A phenylalanine sits on a loop near the tail of ThiS, a sulfur carrier protein from Clostridium, beside strands that mix hydrophobic side chains with glutamates. This surface is the target for a helical minibinder of 84 residues. All structures and changes in binding described here are computed, not measured.

Target sequence: MQVNGKEYALKENRSLIDLLRELKVDPNRIVVEINYEIVNREDIEGRLLNEDDSIEIISFMGGGSR

Starting binder: GPLTPEQQRAYAAAERLGAFLERRYGFNPEEVEDFKQDLVRELFKLYARPGATEREFDSLIPKVMKKHIRRARARKAAEAKLNQ

Each step makes one or more substitutions in the parent sequence, the best design so far. Substitutions are always in the binder, and target residues are identified as such.

What happens to predicted affinity when R24Y, R70M and R73M enter the binder together?

Prediction: Affinity falls sharply. In the parent sequence, R24 on helix 1 forms salt bridges with target E33 and E56. On helix 3, R70 rests against target I38, and R73 hydrogen-bonds to the backbone of target Y36. The variant cannot be placed reliably. Losing positive charge near an acidic surface is a plausible cause, but this step cannot divide the blame.

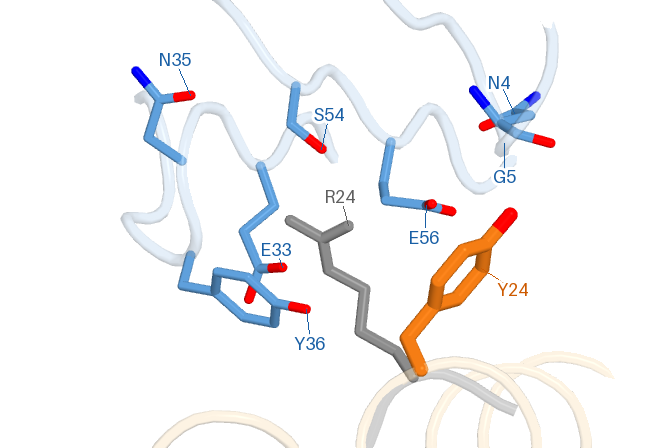
R24Y is laid onto the parent's pose near target E33, Y36 and E56, with the old side chain gray, the new one orange and target residues blue. These views use one predicted model apiece and draw its polar contacts as dashes; the discussion ignores those that don't recur across predictions.

Is I69W expected to make a better, worse or equivalent binder?

Prediction: A worse binder. I69, on helix 3, only grazes target V31, E33, I38 and I58. With tryptophan there, no dependable binding arrangement emerges, which suggests that the space is poorly shaped for a large, rigid ring.

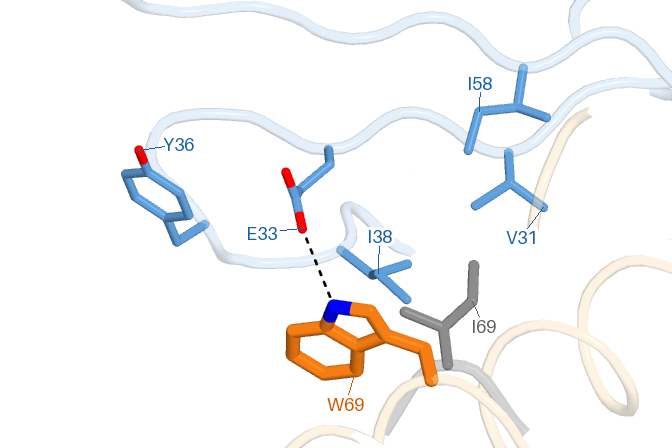
I69W is shown with target V31, E33, I38 and I58.

Relative to the parent sequence, is Y25F modelled as a tighter or a looser binder?

Prediction: Looser. Y25, on helix 1, hydrogen-bonds to target E33 and lies against both that glutamate and target Y36. Phenylalanine keeps the ring but lacks the hydroxyl, so the bond disappears and only faint contact remains. The polar tip appears to be the useful part.

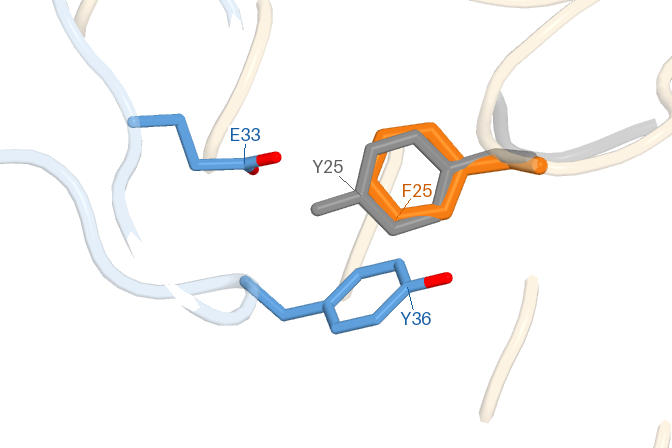
Y25F is shown beside target E33 and Y36.

R24Y on its own: keep or toss, going by computed binding?

Prediction: Toss; binding worsens greatly. Besides its salt bridges, R24 hydrogen-bonds to target S54 and leans on target Y36. Tyrosine has no positive charge to offer the glutamates, and the variant finds no convincing pose. This substitution is damaging even with R70 and R73 intact.

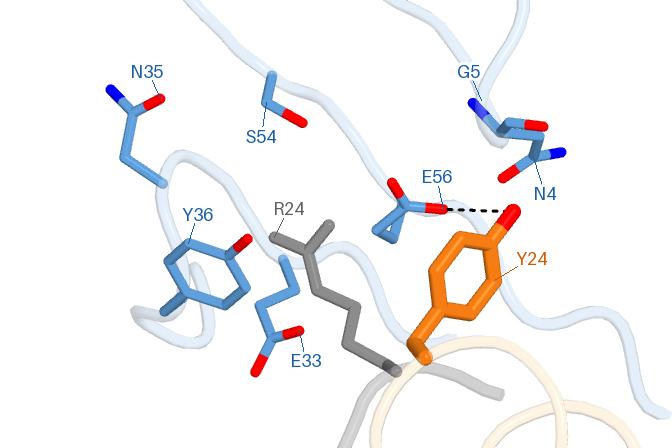
R24Y is shown among target E33, Y36, S54 and E56.

How does predicted affinity respond to R16I, F57V and K76Q together?

Prediction: Affinity rises substantially, and this variant becomes the parent sequence. On helix 1, R16 hydrogen-bonds to the backbone of target S59, whereas I16 packs against target F60, the loop phenylalanine. Positions 57 and 76, on helix 3, make no lasting target contact before or after.

The binder also shifts. L17 now meets target V31 and F60, and Y25 bonds to the backbone of target Y36. Salt bridges from R23 to target E56 and from D58 to target R29 are lost, as is the bond from R24 to target S54. Better hydrophobic packing may outweigh these losses, though no single substitution can take the credit.

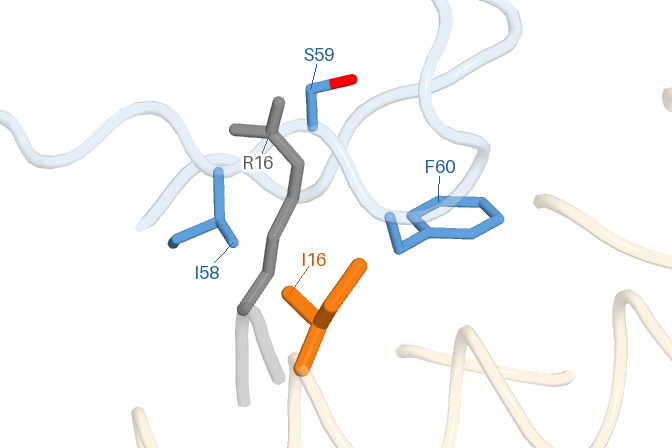
R16I is shown with target I58, S59 and F60.

Does R24V give a better, worse or equivalent predicted binder?

Prediction: A worse binder. Valine still touches target Y36, but gives up the arginine's hydrogen bond to it and the salt bridges with target E33 and E56. Position 24 seems to need both reach and charge.

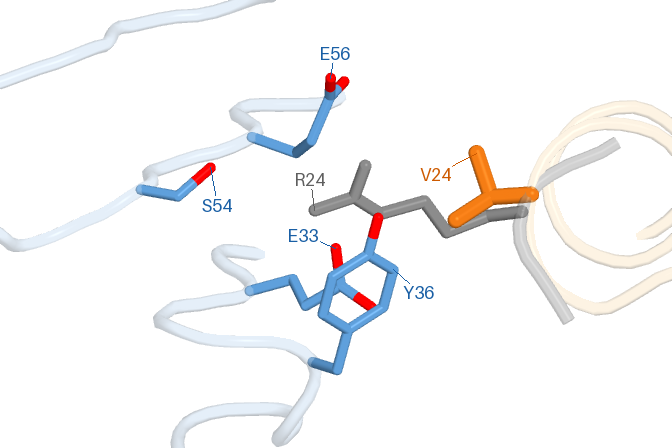
R24V is shown with target E33, Y36, S54 and E56.

Is a variant with A12F, Y25P and R73L expected to bind more tightly or more loosely than the parent sequence?

Prediction: Far more loosely. Position 12, on helix 1, merely trades a glancing contact with target F60 for one with target S59. P25 loses the hydrogen bond to target E33, both P25 and L73 let go of the backbone of target Y36, and R24 loses its salt bridge with target E56. Proline may also distort helix 1, but its effect is not isolated.

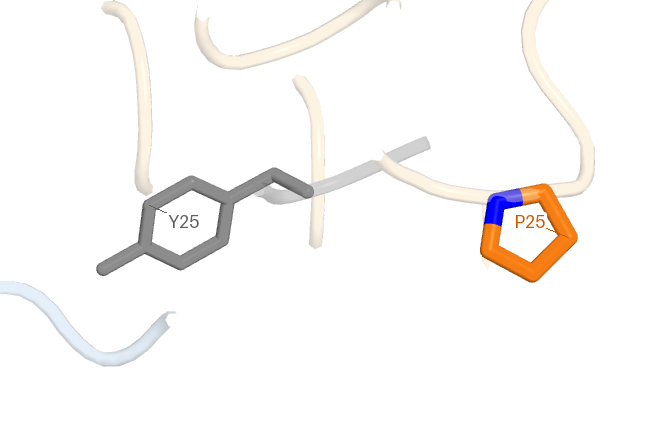
Y25P is shown with the old binder laid onto the new pose and no target residue close enough to draw.

R24F, R55W and I61M: keep or toss, on modelled binding?

Prediction: Toss; binding worsens greatly. F24 holds none of the arginine's contacts. On helix 3, W55 removes a positive charge near target R41 and lies against target R41 and E42, while M61 meets target F60 as isoleucine does. The earlier single substitutions make R24F the likeliest cause, without clearing the others.

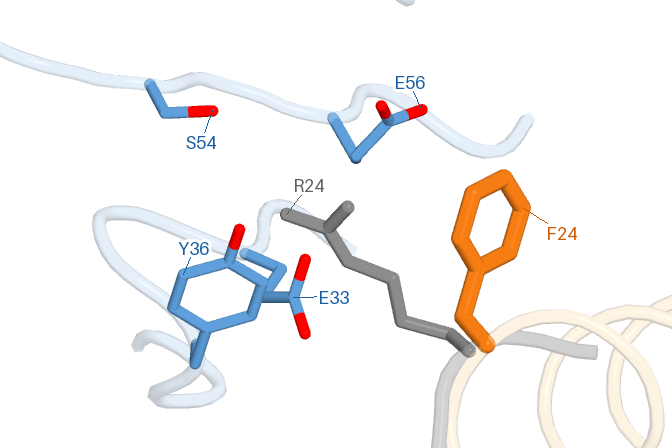
R24F is shown near target E33, Y36, S54 and E56.

What does E54K do to computed affinity?

Prediction: Affinity holds about steady, and the parent sequence stays. E54, on helix 3, forms a salt bridge with target R29, and lysine puts a like charge there. L17 also slips off target V31, and R55 off target R41. These contacts suggest a penalty and do not explain its absence.

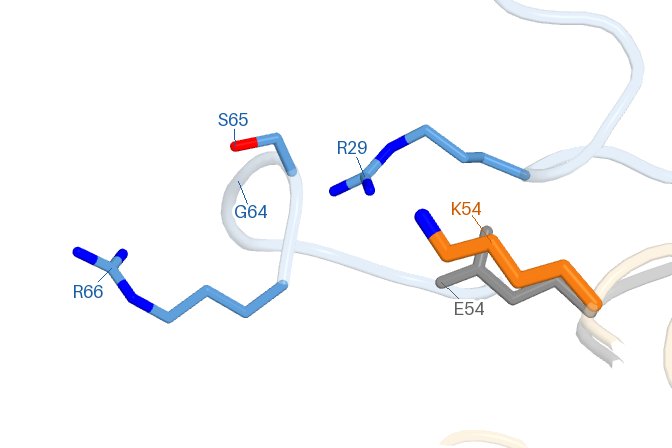
E54K is shown with target R29, G64, S65 and R66.

How does Y25H rate as a predicted binder: better, worse or equivalent?

Prediction: Equivalent, so it is not carried forward. Histidine preserves the hydrogen bond to target E33 and the packing against target E33 and Y36, though not the bond to the latter's backbone. Elsewhere, R73 gains a salt bridge with target E37, and R55 stops resting on target R41. Compared with Y25F, this supports a need for a polar group at position 25.

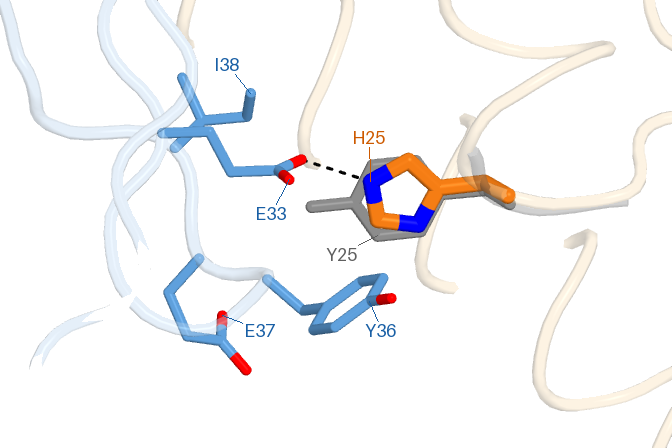
Y25H is shown beside target E33, Y36, E37 and I38.

Compared with the parent sequence, is Q76L computed to be tighter or looser?

Prediction: Neither; affinity roughly matches, and Q76 stays. Neither glutamine nor leucine makes sustained contact with the target from this part of helix 3, which probably explains why polarity matters little here.

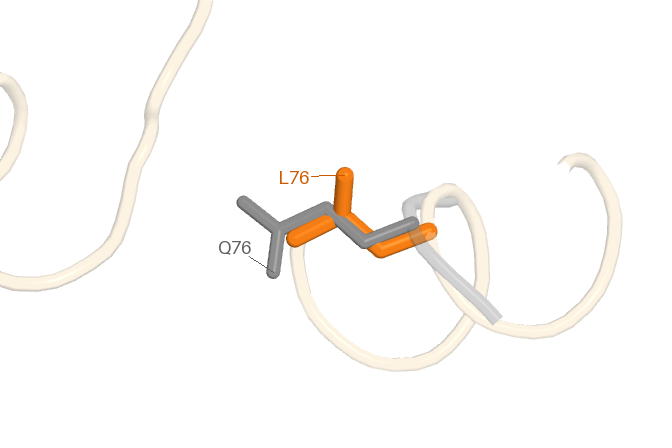
Q76L is shown with no target residue near enough to draw.

L17R, R24P and I69V: keep or toss, for expected binding?

Prediction: Toss; binding is much worse, and no trustworthy pose is found. In the parent sequence, L17 nestles against target V31, I58 and F60, R24 pairs with the target glutamates, and I69 touches target I38. A charge facing a hydrophobic patch, a proline replacing a helical arginine and a shorter side chain at 69 could each contribute.

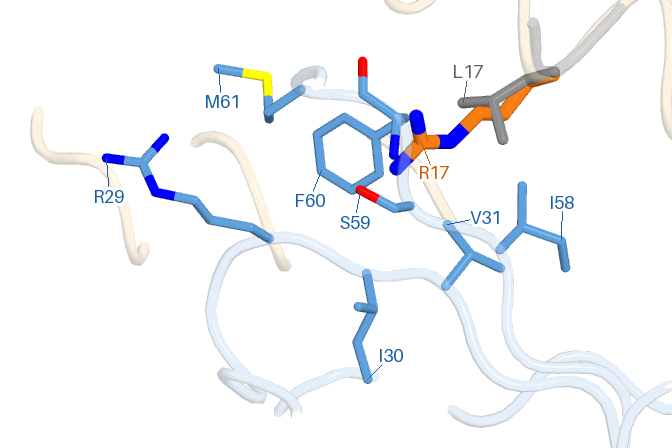
L17R is laid onto the parent's pose near target V31, I58 and F60.

What happens to modelled affinity when M65Y is introduced?

Prediction: Affinity falls steeply. M65, on helix 3, sits against target V31, while the tyrosine variant has no well-defined placement. Flexible methionine may fit this hydrophobic spot in a way that a stiff ring with a polar tip cannot, echoing I69W one helical turn away.

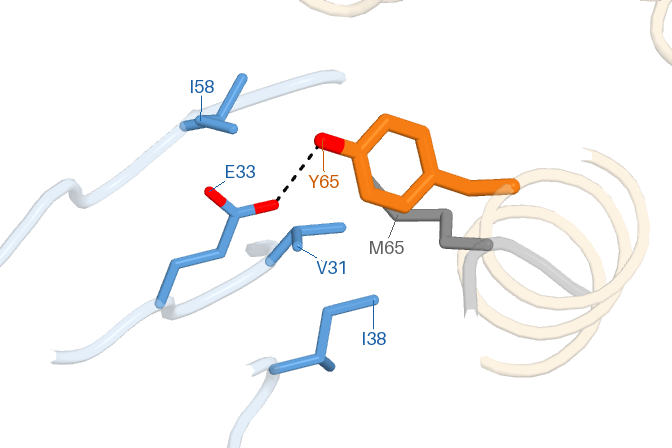
M65Y is shown among target V31, E33, I38 and I58.

Is Y25Q predicted to give a better, worse or equivalent binder?

Prediction: A better binder, and the new parent sequence. Glutamine gives up the ring's packing but keeps the hydrogen bonds to target E33 and the backbone of target Y36. Salt bridges also form from R23 to target E56 and from R73 to target E37, and may contribute to the gain. Taken with phenylalanine and histidine, this suggests that hydrogen bonding matters more here than an aromatic ring.

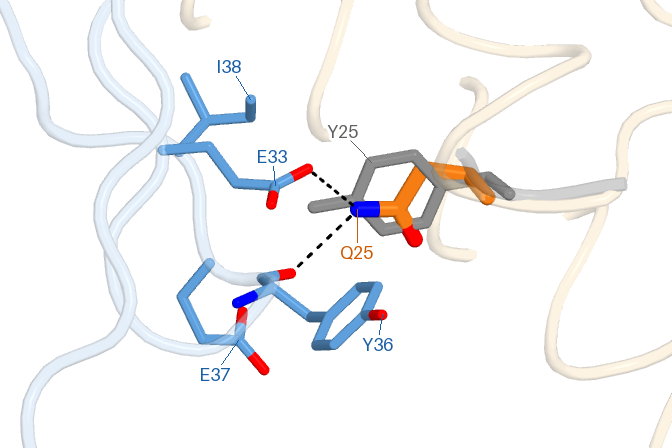
Y25Q is shown with target E33, Y36, E37 and I38.

Relative to this parent sequence, is D58S expected to be tighter or looser?

Prediction: Tighter, and it is carried forward. D58, on helix 3, hydrogen-bonds to the backbone of target R29 and touches target R41. Serine keeps the latter contact and instead bonds to and packs against target N28. V57 now reaches target F60, although R9 leaves target M61 and E54 approaches the like charge of target D26. A smaller, neutral side chain may let the helix settle better against these loops.

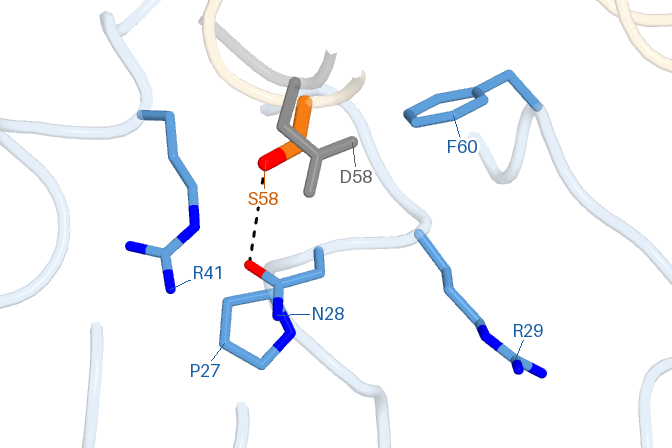
D58S is shown with target N28, R29, R41 and F60.

E54Q: keep or toss, judged by predicted binding?

Prediction: Either; binding is essentially unaffected, and E54 stays. Glutamine gives up the salt bridge with target R29 but escapes repulsion from target D26. It also bonds to the backbone of target N28 and touches target N28 and M61. These changes may cancel, or, as E54K suggests, the position may simply be tolerant.

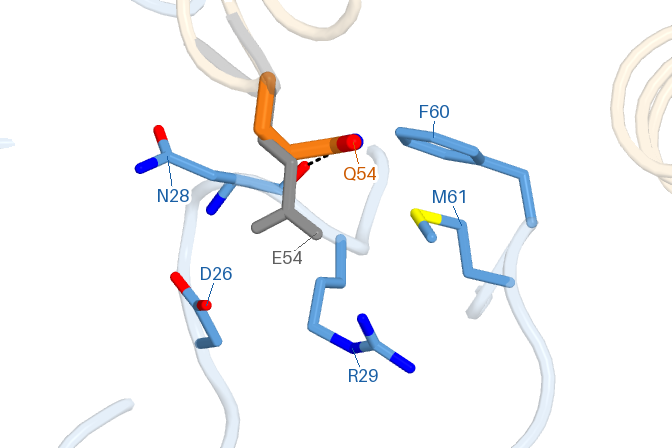
E54Q is shown near target D26, N28, R29 and M61.

How does computed affinity change with S58A?

Prediction: It holds about steady, and S58 is retained. Alanine loses the hydrogen bond to target N28 but still fits against target N28 and R41, while L17 gains contact with target I58. Serine's advantage over aspartate therefore probably owes more to small size or loss of charge than to its hydroxyl.

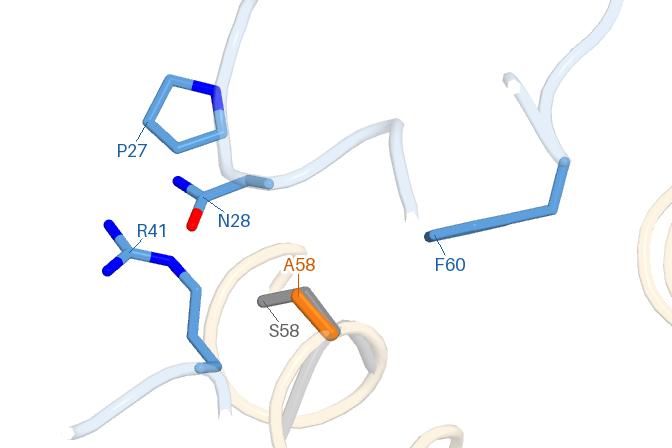
S58A is shown with target P27, N28, R41 and F60.

The best design of the series carries R16I, Y25Q, F57V, D58S and K76Q. It is predicted to bind far better than the start, and its interface is modelled with confidence.

Final binder: GPLTPEQQRAYAAAEILGAFLERRQGFNPEEVEDFKQDLVRELFKLYARPGATEREVSSLIPKVMKKHIRRARARQAAEAKLNQ

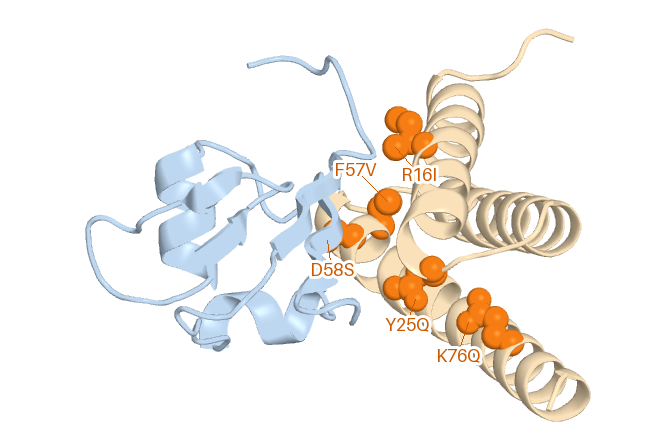
The whole final complex is shown with the target pale blue, the binder pale orange and the side chains that differ from the start as orange spheres.

Against this target, the predictions favor a hydrophobic face bordered by well-placed polar groups. Binder A13, I16, L17, V57 and I61 gather around target F60, while F20 covers target I58, M65 meets target V31 and I69 meets target I38. Several of these roles rest on the modelled structure, without a single substitution to test them. At the polar border, the clearest preference is for arginine at binder position 24, paired with target E33 and E56. Position 25 favors a side chain that hydrogen-bonds to target E33, with glutamine the best of those tried, and R73 supports this edge at target Y36 and E37.

Binder position 58 favors something small and neutral, whereas 54 and 76 tolerate the alternatives tried. The predictions argue against replacing R24 with an uncharged residue, stripping the polar group from position 25, or putting bulky rings at 65 and 69. Proline in helix 1 also looks best avoided, although it appears only alongside other substitutions.